Reshaping a nanobody against a streptococcal multidrug ABC transporter

The target was the multidrug ABC transporter ATPase and permease from Streptococcus, possibly a single domain of it: MNFNHVYFGYDENRPVLKDITCSIFKGQKIAFVGPSGSGKSTIVRLLEQFYKPLSGDILMEQSSIYDFNLKEWRSKIAWVSQNNAVLSGSIRDNLCLGLNRLVTDDELMKVLDLVPLGDEIRSMKEGLDTEVGERGRFLSGGQSQRLQIARTYLKDAEILIFDESTANLDADSEYAIISILYSALKEKTVVIIAHRLSTVKDVDCIFFLEERKITGSGTHKELLENHERYARFVQEQMIE

The starting nanobody, numbered sequentially along its chain, was: EVQLVESGGGLVQAGGSLRLSCVASGIILNSDGMAWYRQPPGNERDWVATIDPEGIYYADSVKGRFTVSRDNAKNTLYLQMNSLEPEDTATYYCWDHYFDIWGQGTLVTVSS

A model of the two together, with the target as the first chain:
Amino acid sequence: MNFNHVYFGYDENRPVLKDITCSIFKGQKIAFVGPSGSGKSTIVRLLEQFYKPLSGDILMEQSSIYDFNLKEWRSKIAWVSQNNAVLSGSIRDNLCLGLNRLVTDDELMKVLDLVPLGDEIRSMKEGLDTEVGERGRFLSGGQSQRLQIARTYLKDAEILIFDESTANLDADSEYAIISILYSALKEKTVVIIAHRLSTVKDVDCIFFLEERKITGSGTHKELLENHERYARFVQEQMIE
Amino acid sequence: EVQLVESGGGLVQAGGSLRLSCVASGIILNSDGMAWYRQPPGNERDWVATIDPEGIYYADSVKGRFTVSRDNAKNTLYLQMNSLEPEDTATYYCWDHYFDIWGQGTLVTVSS
Repeated sequence: MNFNHVYFGYDENRPVLKDITCSIFKGQKIAFVGPSGSGKSTIVRLLEQFYKPLSGDILMEQSSIYDFNLKEWRSKIAWVSQNNAVLSGSIRDNLCLGLNRLVTDDELMKVLDLVPLGDEIRSMKEGLDTEVGERGRFLSGGQSQRLQIARTYLKDAEILIFDESTANLDADSEYAIISILYSALKEKTVVIIAHRLSTVKDVDCIFFLEERKITGSGTHKELLENHERYARFVQEQMIE
Repeated sequence: EVQLVESGGGLVQAGGSLRLSCVASGIILNSDGMAWYRQPPGNERDWVATIDPEGIYYADSVKGRFTVSRDNAKNTLYLQMNSLEPEDTATYYCWDHYFDIWGQGTLVTVSS
């Protein structure tokens, strides 16, 4: 997937993205990193067709993503938000939302084991039929996020988008999410809006955004050695 | 049961106004983002407007004529459509970004 000279602004005279040009390869785990207001979230929203660029294009295998039927394009991507929104309903209802197929309890439990929530769900009296959300059982931020990952896994999307910008997870939940990226999601293309050092350390490529541009790209180690502003950003914003 | 339900469509003469509603049930509308789309007869679904934490944004074809608003107490997203033109004839859909779900749509017909 290629961003070709992508420009965008919410206002005609105030660009948010300037000449974003980068490549994302199938199966890669990549991260967009940068200070608040650098345009990280805007990049992924363009990918989701939440907006259109002012100029340039986003290509999937030589075809513009804007040439796809919107339903067809949305079936290729899935979003994992760091917000703690959970449907009022059962755990089953949360997992099956938006699926256009029937899914067996065995398949649901296998996916829950991958994220891993399976043992916790088995310990519940009502299992998959446990009520959650407003008047039901409380789920932690980490549990809610793992439930969202399980739902996106069931969707079988080609590209997964993770947004860490709003998450407030404890250390155990953070490690579980990182483990999922390299186990259950090993073969998936993952695009991350990254805020955590644990996330950026192991991704295949980082695109560092500052002042609406990509100013550096490479692994965490390469950027620490070769990009002074990235190294400073990590020291000031990501340590602790 | 989770669903988005659009209403408020109908037949209106050019220059007229309509207000569409999208009522969410089974979820609480959140700040992650929602959008309005429309599908003209015989055409693909087109983006109309987006509301997200950074603001409200409109397609060029509707800027200045359409307004998005939200009533959290009623769990409802609105699209106020003014100065309607025949080209605005379409089925209008709301979409929730977080859950990736669509409403069933409401038809708007603008006669010349």

Every structure and outcome here reflects a computer prediction rather than a laboratory measurement.

The first trial made the change D32K in the binder's CDR1 loop. Predicted affinity for the target was reduced. D32 had hydrogen-bonded through its backbone to target R45, and with lysine there the nanobody could not be placed reliably. A positive charge near that arginine may have been unwelcome in this setting.

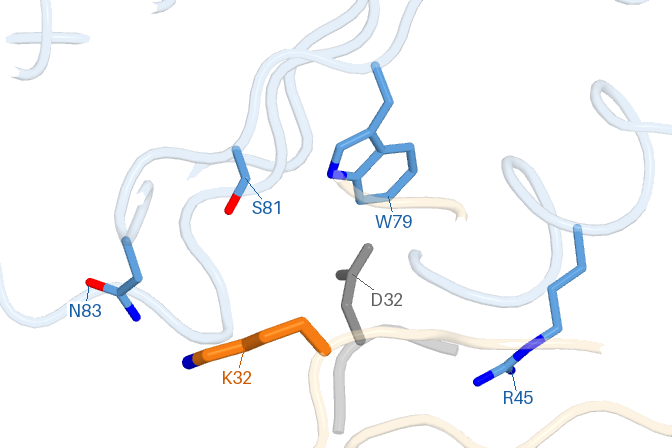
D32K near target R45, W79, S81 and N83, with the old side chain gray, the new one orange and target residues blue. Only one of the repeated predictions is pictured each time, with dashes for its possible hydrogen bonds; the text goes by what most predictions agree on, which may be fewer bonds.

Given D32K together with Y57M in CDR2, binding was expected to diminish. Binder Y57 had rested against target Y10 and Y51. The variant had no dependable pose, so the methionine's contribution could not be read.

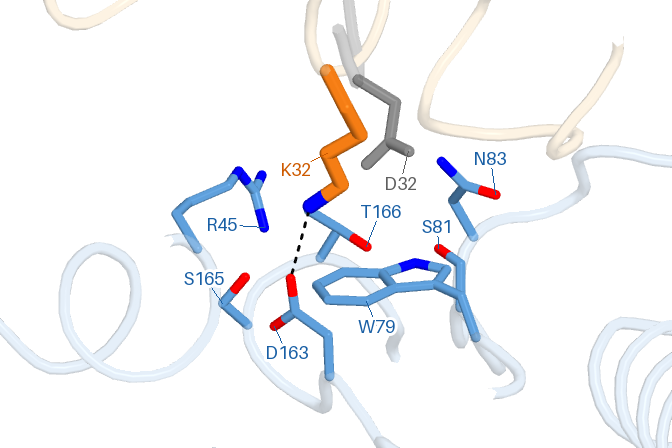
D32K with target R45, W79, D163 and T166.

Upon D32T and the CDR3 change I101F, the complex was predicted to form less readily. Threonine removed the charge near target R45, while phenylalanine enlarged a side chain that had lain against target L97. The placement was again uncertain, and neither change could be singled out.

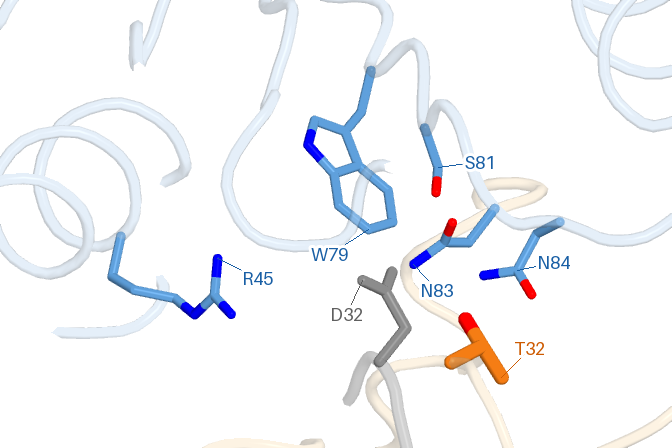
D32T with target R45, W79, S81 and N84.

After D32K, T50N in CDR2 and F99W in CDR3, computed affinity was about unchanged. Binder K32 now lay against target W79 and formed a salt bridge with D163. Binder N50 kept threonine's hydrogen bond to the backbone of target F50 but lost touch with Y51. Binder W99 retained target L87 and L97 and also reached R151. Gains and losses may have cancelled, and the starting sequence remained the working design.

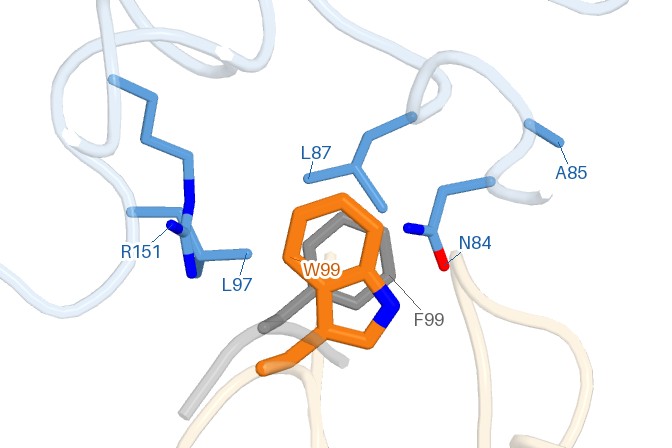
F99W with target A85, L87, L97 and R151.

Given I51A and Y57R, both in CDR2, weaker binding was expected. Binder I51 had made no lasting target contact, though it may have supported the loop. Arginine put a charge where an aromatic ring had met target Y10 and Y51. No reliable pose emerged to test either explanation.

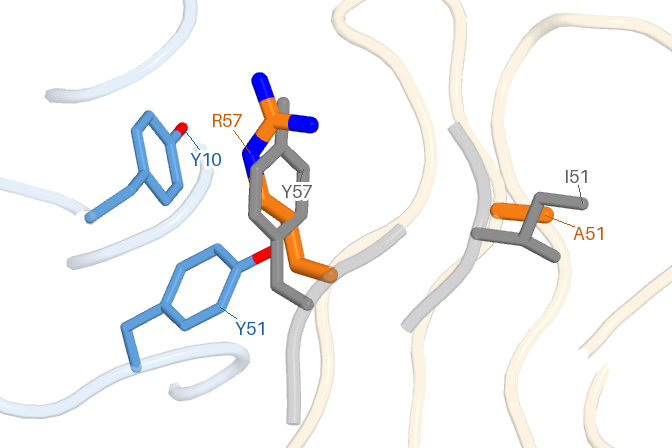
Y57R and I51A with target Y10 and Y51.

Upon D32Y, D52E and F99Y, the modelled complex formed far less readily. Binder D52, in CDR2, had made a salt bridge with target R45 and a hydrogen bond to Y51. Glutamate lengthened that side chain, while the tyrosines added bulk at binder position 32 and a hydroxyl near the target's leucines. With the pose unresolved, the cause stayed open.

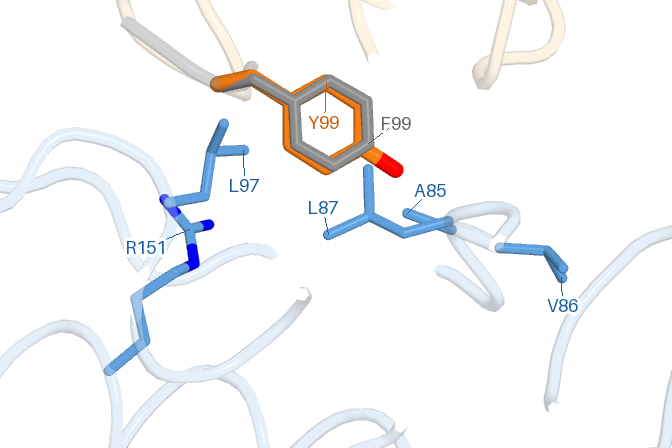
F99Y with target A85, L87, L97 and R151.

Predicted affinity after S31D in CDR1, T50N and Y57M was improved, and this became the working design. Binder M57 kept target Y10 and Y51 and added F8, suggesting that a flexible, nonpolar chain suited this aromatic patch. Binder N50 still bonded to the backbone of target F50, while D31, like the serine before it, made no steady contact. Elsewhere, binder E54 gained a backbone hydrogen bond to target R14, and binder D100 lost its salt bridge with target K155. No single change could take the credit.

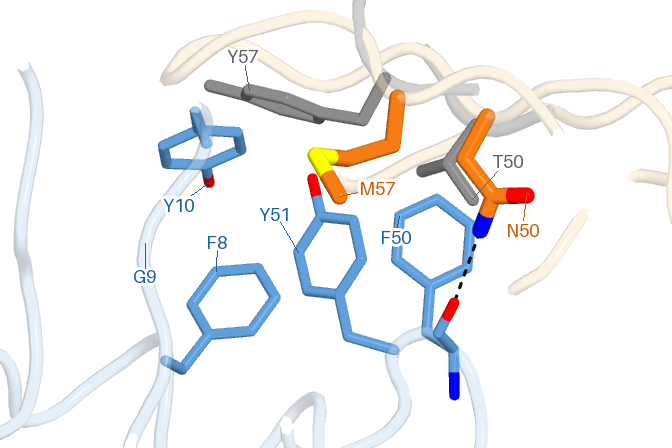
Y57M and T50N with target F8, Y10, F50 and Y51.

Given F99W alone, binding was expected to improve, and the change was kept. Binder F99 had by then been touching target A85, L87, L97 and R151. Tryptophan held all of these and added V86. Its larger ring probably covered this mostly nonpolar surface more fully, a benefit that had not been apparent among the combined changes of the fourth trial.

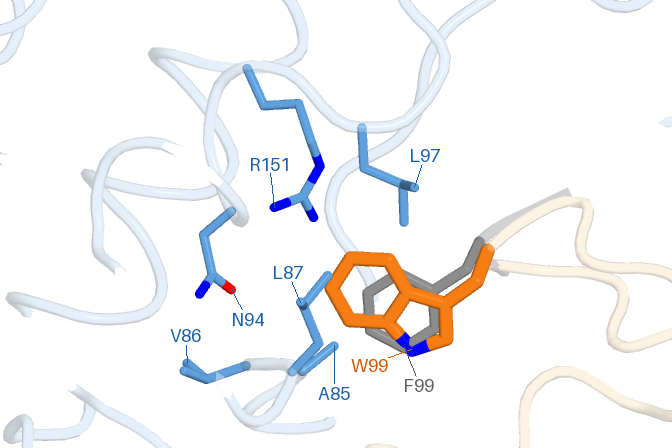
F99W with target A85, V86, L87, L97 and R151.

Upon G33T in CDR1, the complex was predicted to form far less readily. Glycine had only grazed target F50, whereas threonine pressed against it and the nanobody shifted. Binder D100 regained target K155, but binder G26 lost its backbone bond to target S88, and binder D52 came away from target F50. There was probably too little room for a branched side chain.

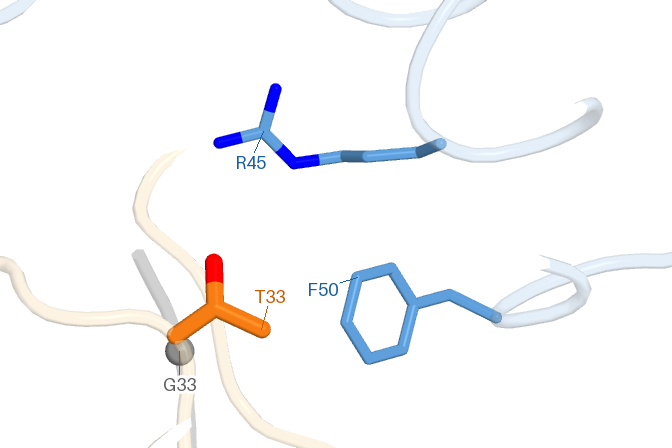
G33T with target R45 and F50.

Computed affinity after G55M in CDR2 was essentially unchanged, and the change was not kept. Glycine had scarcely reached target Y10 and Y51, while methionine lay against both and against F8. However, binder M57 lost target Y10, so the methionines seemed to be competing for the same surface.

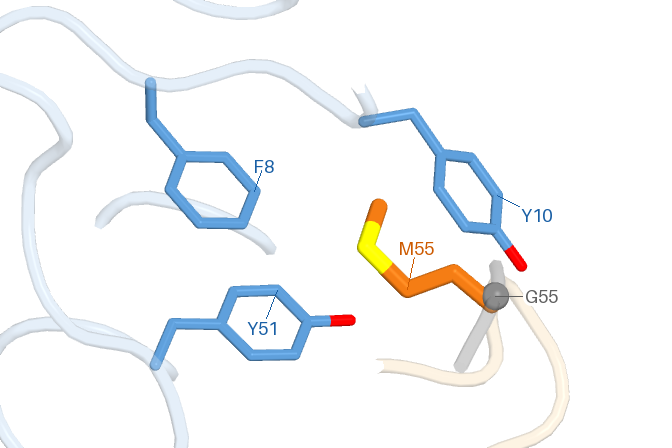
G55M with target F8, Y10 and Y51.

Given D32K and the CDR3 change W95Q, stronger binding was expected, and both entered the working design. Binder D32 had been forming a salt bridge with target R45 and a hydrogen bond to S81; lysine bonded to target N84 instead. Binder W95 had lain against target F50, L70 and R74, whereas glutamine only brushed R74. Binder D31 gained a hydrogen bond to target N83, and binder D52 gave up its salt bridge with target R45 while settling against Y10. Removing the bulky ring may have let the loops reseat. Since D32K alone had lowered predicted affinity, its value apparently depended on the surrounding residues.

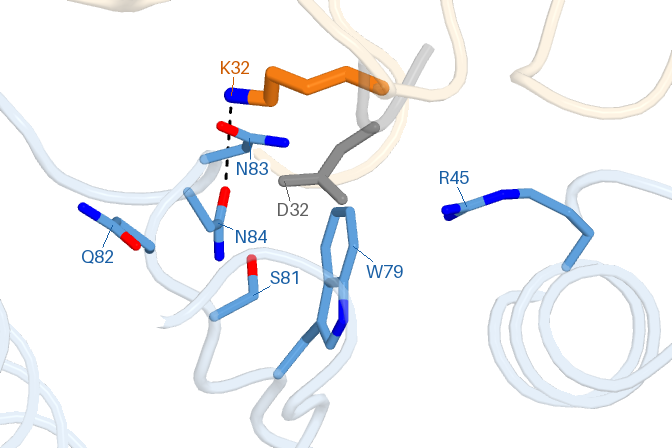
D32K with target R45, S81, N83 and N84.

Upon the reversions N50T and W99F, the modelled complex formed far less readily. Binder T50 still touched target F50 and Y51 but lacked asparagine's bond to the F50 backbone. Binder W99 had come to hydrogen-bond with target N84 and lie against N84, L97 and R151. Phenylalanine, which has no ring nitrogen to donate a bond, touched only target L87 and L97. This agreed with the earlier preference for tryptophan, though the reversions were not separated.

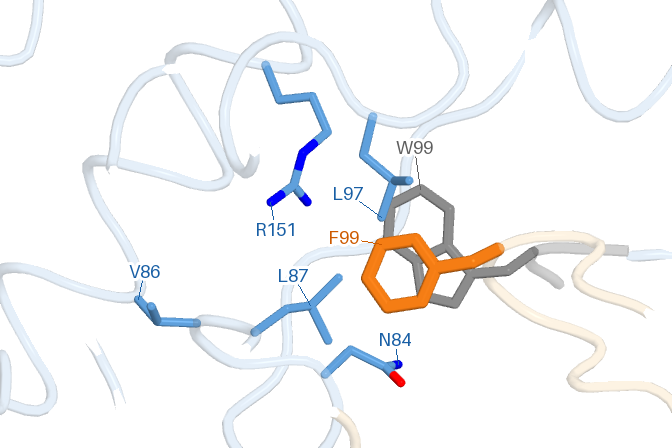
W99F with target N84, L87, L97 and R151.

Predicted affinity after E54L and I56L in CDR2 was greatly reduced. Binder E54 had rested on target Y10 and hydrogen-bonded to S41 and, through backbone, to R14. Leucine stayed against target Y10 and S41 but made neither bond. Binder position 56 remained at the fringe of the interface, so the lost polar contacts were the likelier cause.

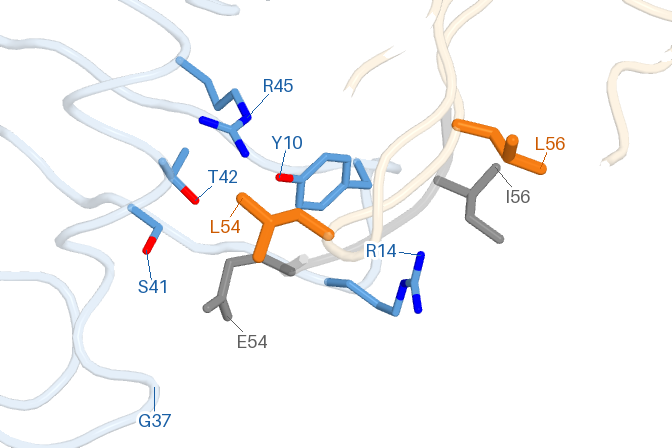
E54L and I56L with target Y10, R14, S41 and R45.

Given D52Y and E54R, binding was expected to be much diminished. Binder D52 had been hydrogen-bonding to target Y10 and Y51 beside R45, with binder E54 near target R14. Replacing these acids with a bulky ring and a positive charge left no credible pose, plausibly through crowding and repulsion by the target's arginines.

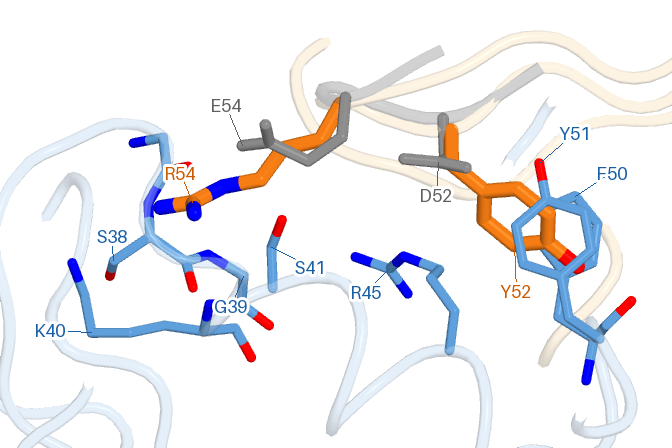
D52Y and E54R laid onto the earlier design's pose, with target K40, S41, R45 and Y51.

Upon N50Q, G55S and the CDR3 change Y98T, the complex was predicted to form far less readily. Binder Q50 kept the bond to the backbone of target F50 but lost Y51, and binder S55 touched target Y10. Binder Y98 had spanned target A78, W79 and N84 and bonded to the W79 backbone; the shorter threonine merely touched W79. That lost reach may have mattered, although it was not tested alone.

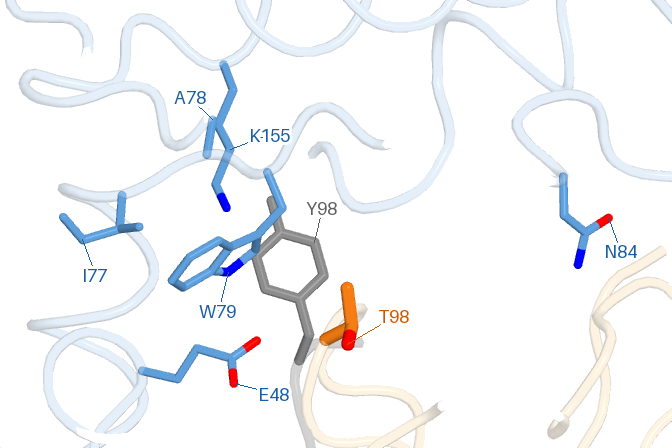
Y98T with target A78, W79 and N84.

The best design overall came from the eleventh trial and carried S31D, D32K, T50N, Y57M, W95Q and F99W. Its interface was modelled with confidence, and its predicted binding was far better than at the start.

Its sequence was: EVQLVESGGGLVQAGGSLRLSCVASGIILNDKGMAWYRQPPGNERDWVANIDPEGIMYADSVKGRFTVSRDNAKNTLYLQMNSLEPEDTATYYCQDHYWDIWGQGTLVTVSS

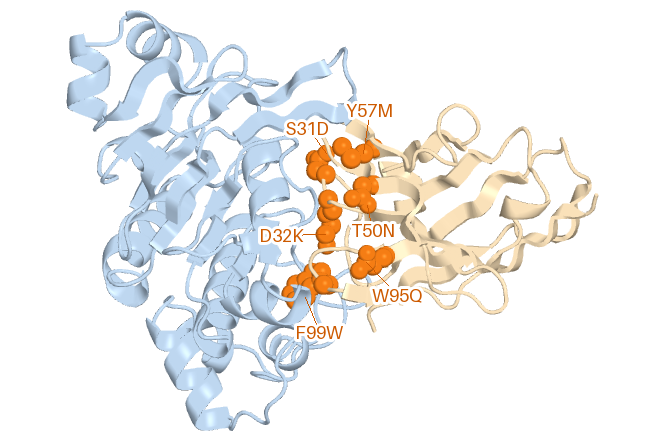
The final complex, with the target pale blue, the binder pale orange and side chains that differ from the start as orange spheres.

Against the target's aromatic patch of F8, Y10, F50 and Y51, the predictions favored a CDR2 combining a flexible, nonpolar M57 with hydrogen bonding from N50, D52 and E54. In CDR3 they favored large aromatics able to donate hydrogen bonds: Y98 against target W79, and above all W99 against target N84, L97 and R151, the only gain traced to a single change. Binder H97 and D100, never varied, also engaged target R74. Polar D31 and K32 met target N83 and N84 in a design that also had glutamine in place of the binder's W95.

The predictions disfavored adding bulk at binder G33, as well as combinations that removed the CDR2 acids or shrank Y98 or W99. Extra contact did not help by itself, as G55M showed. Nor was the salt bridge from binder D52 to target R45 enough: it returned in several much poorer variants, each of which also lost the bond from binder D31 to target N83.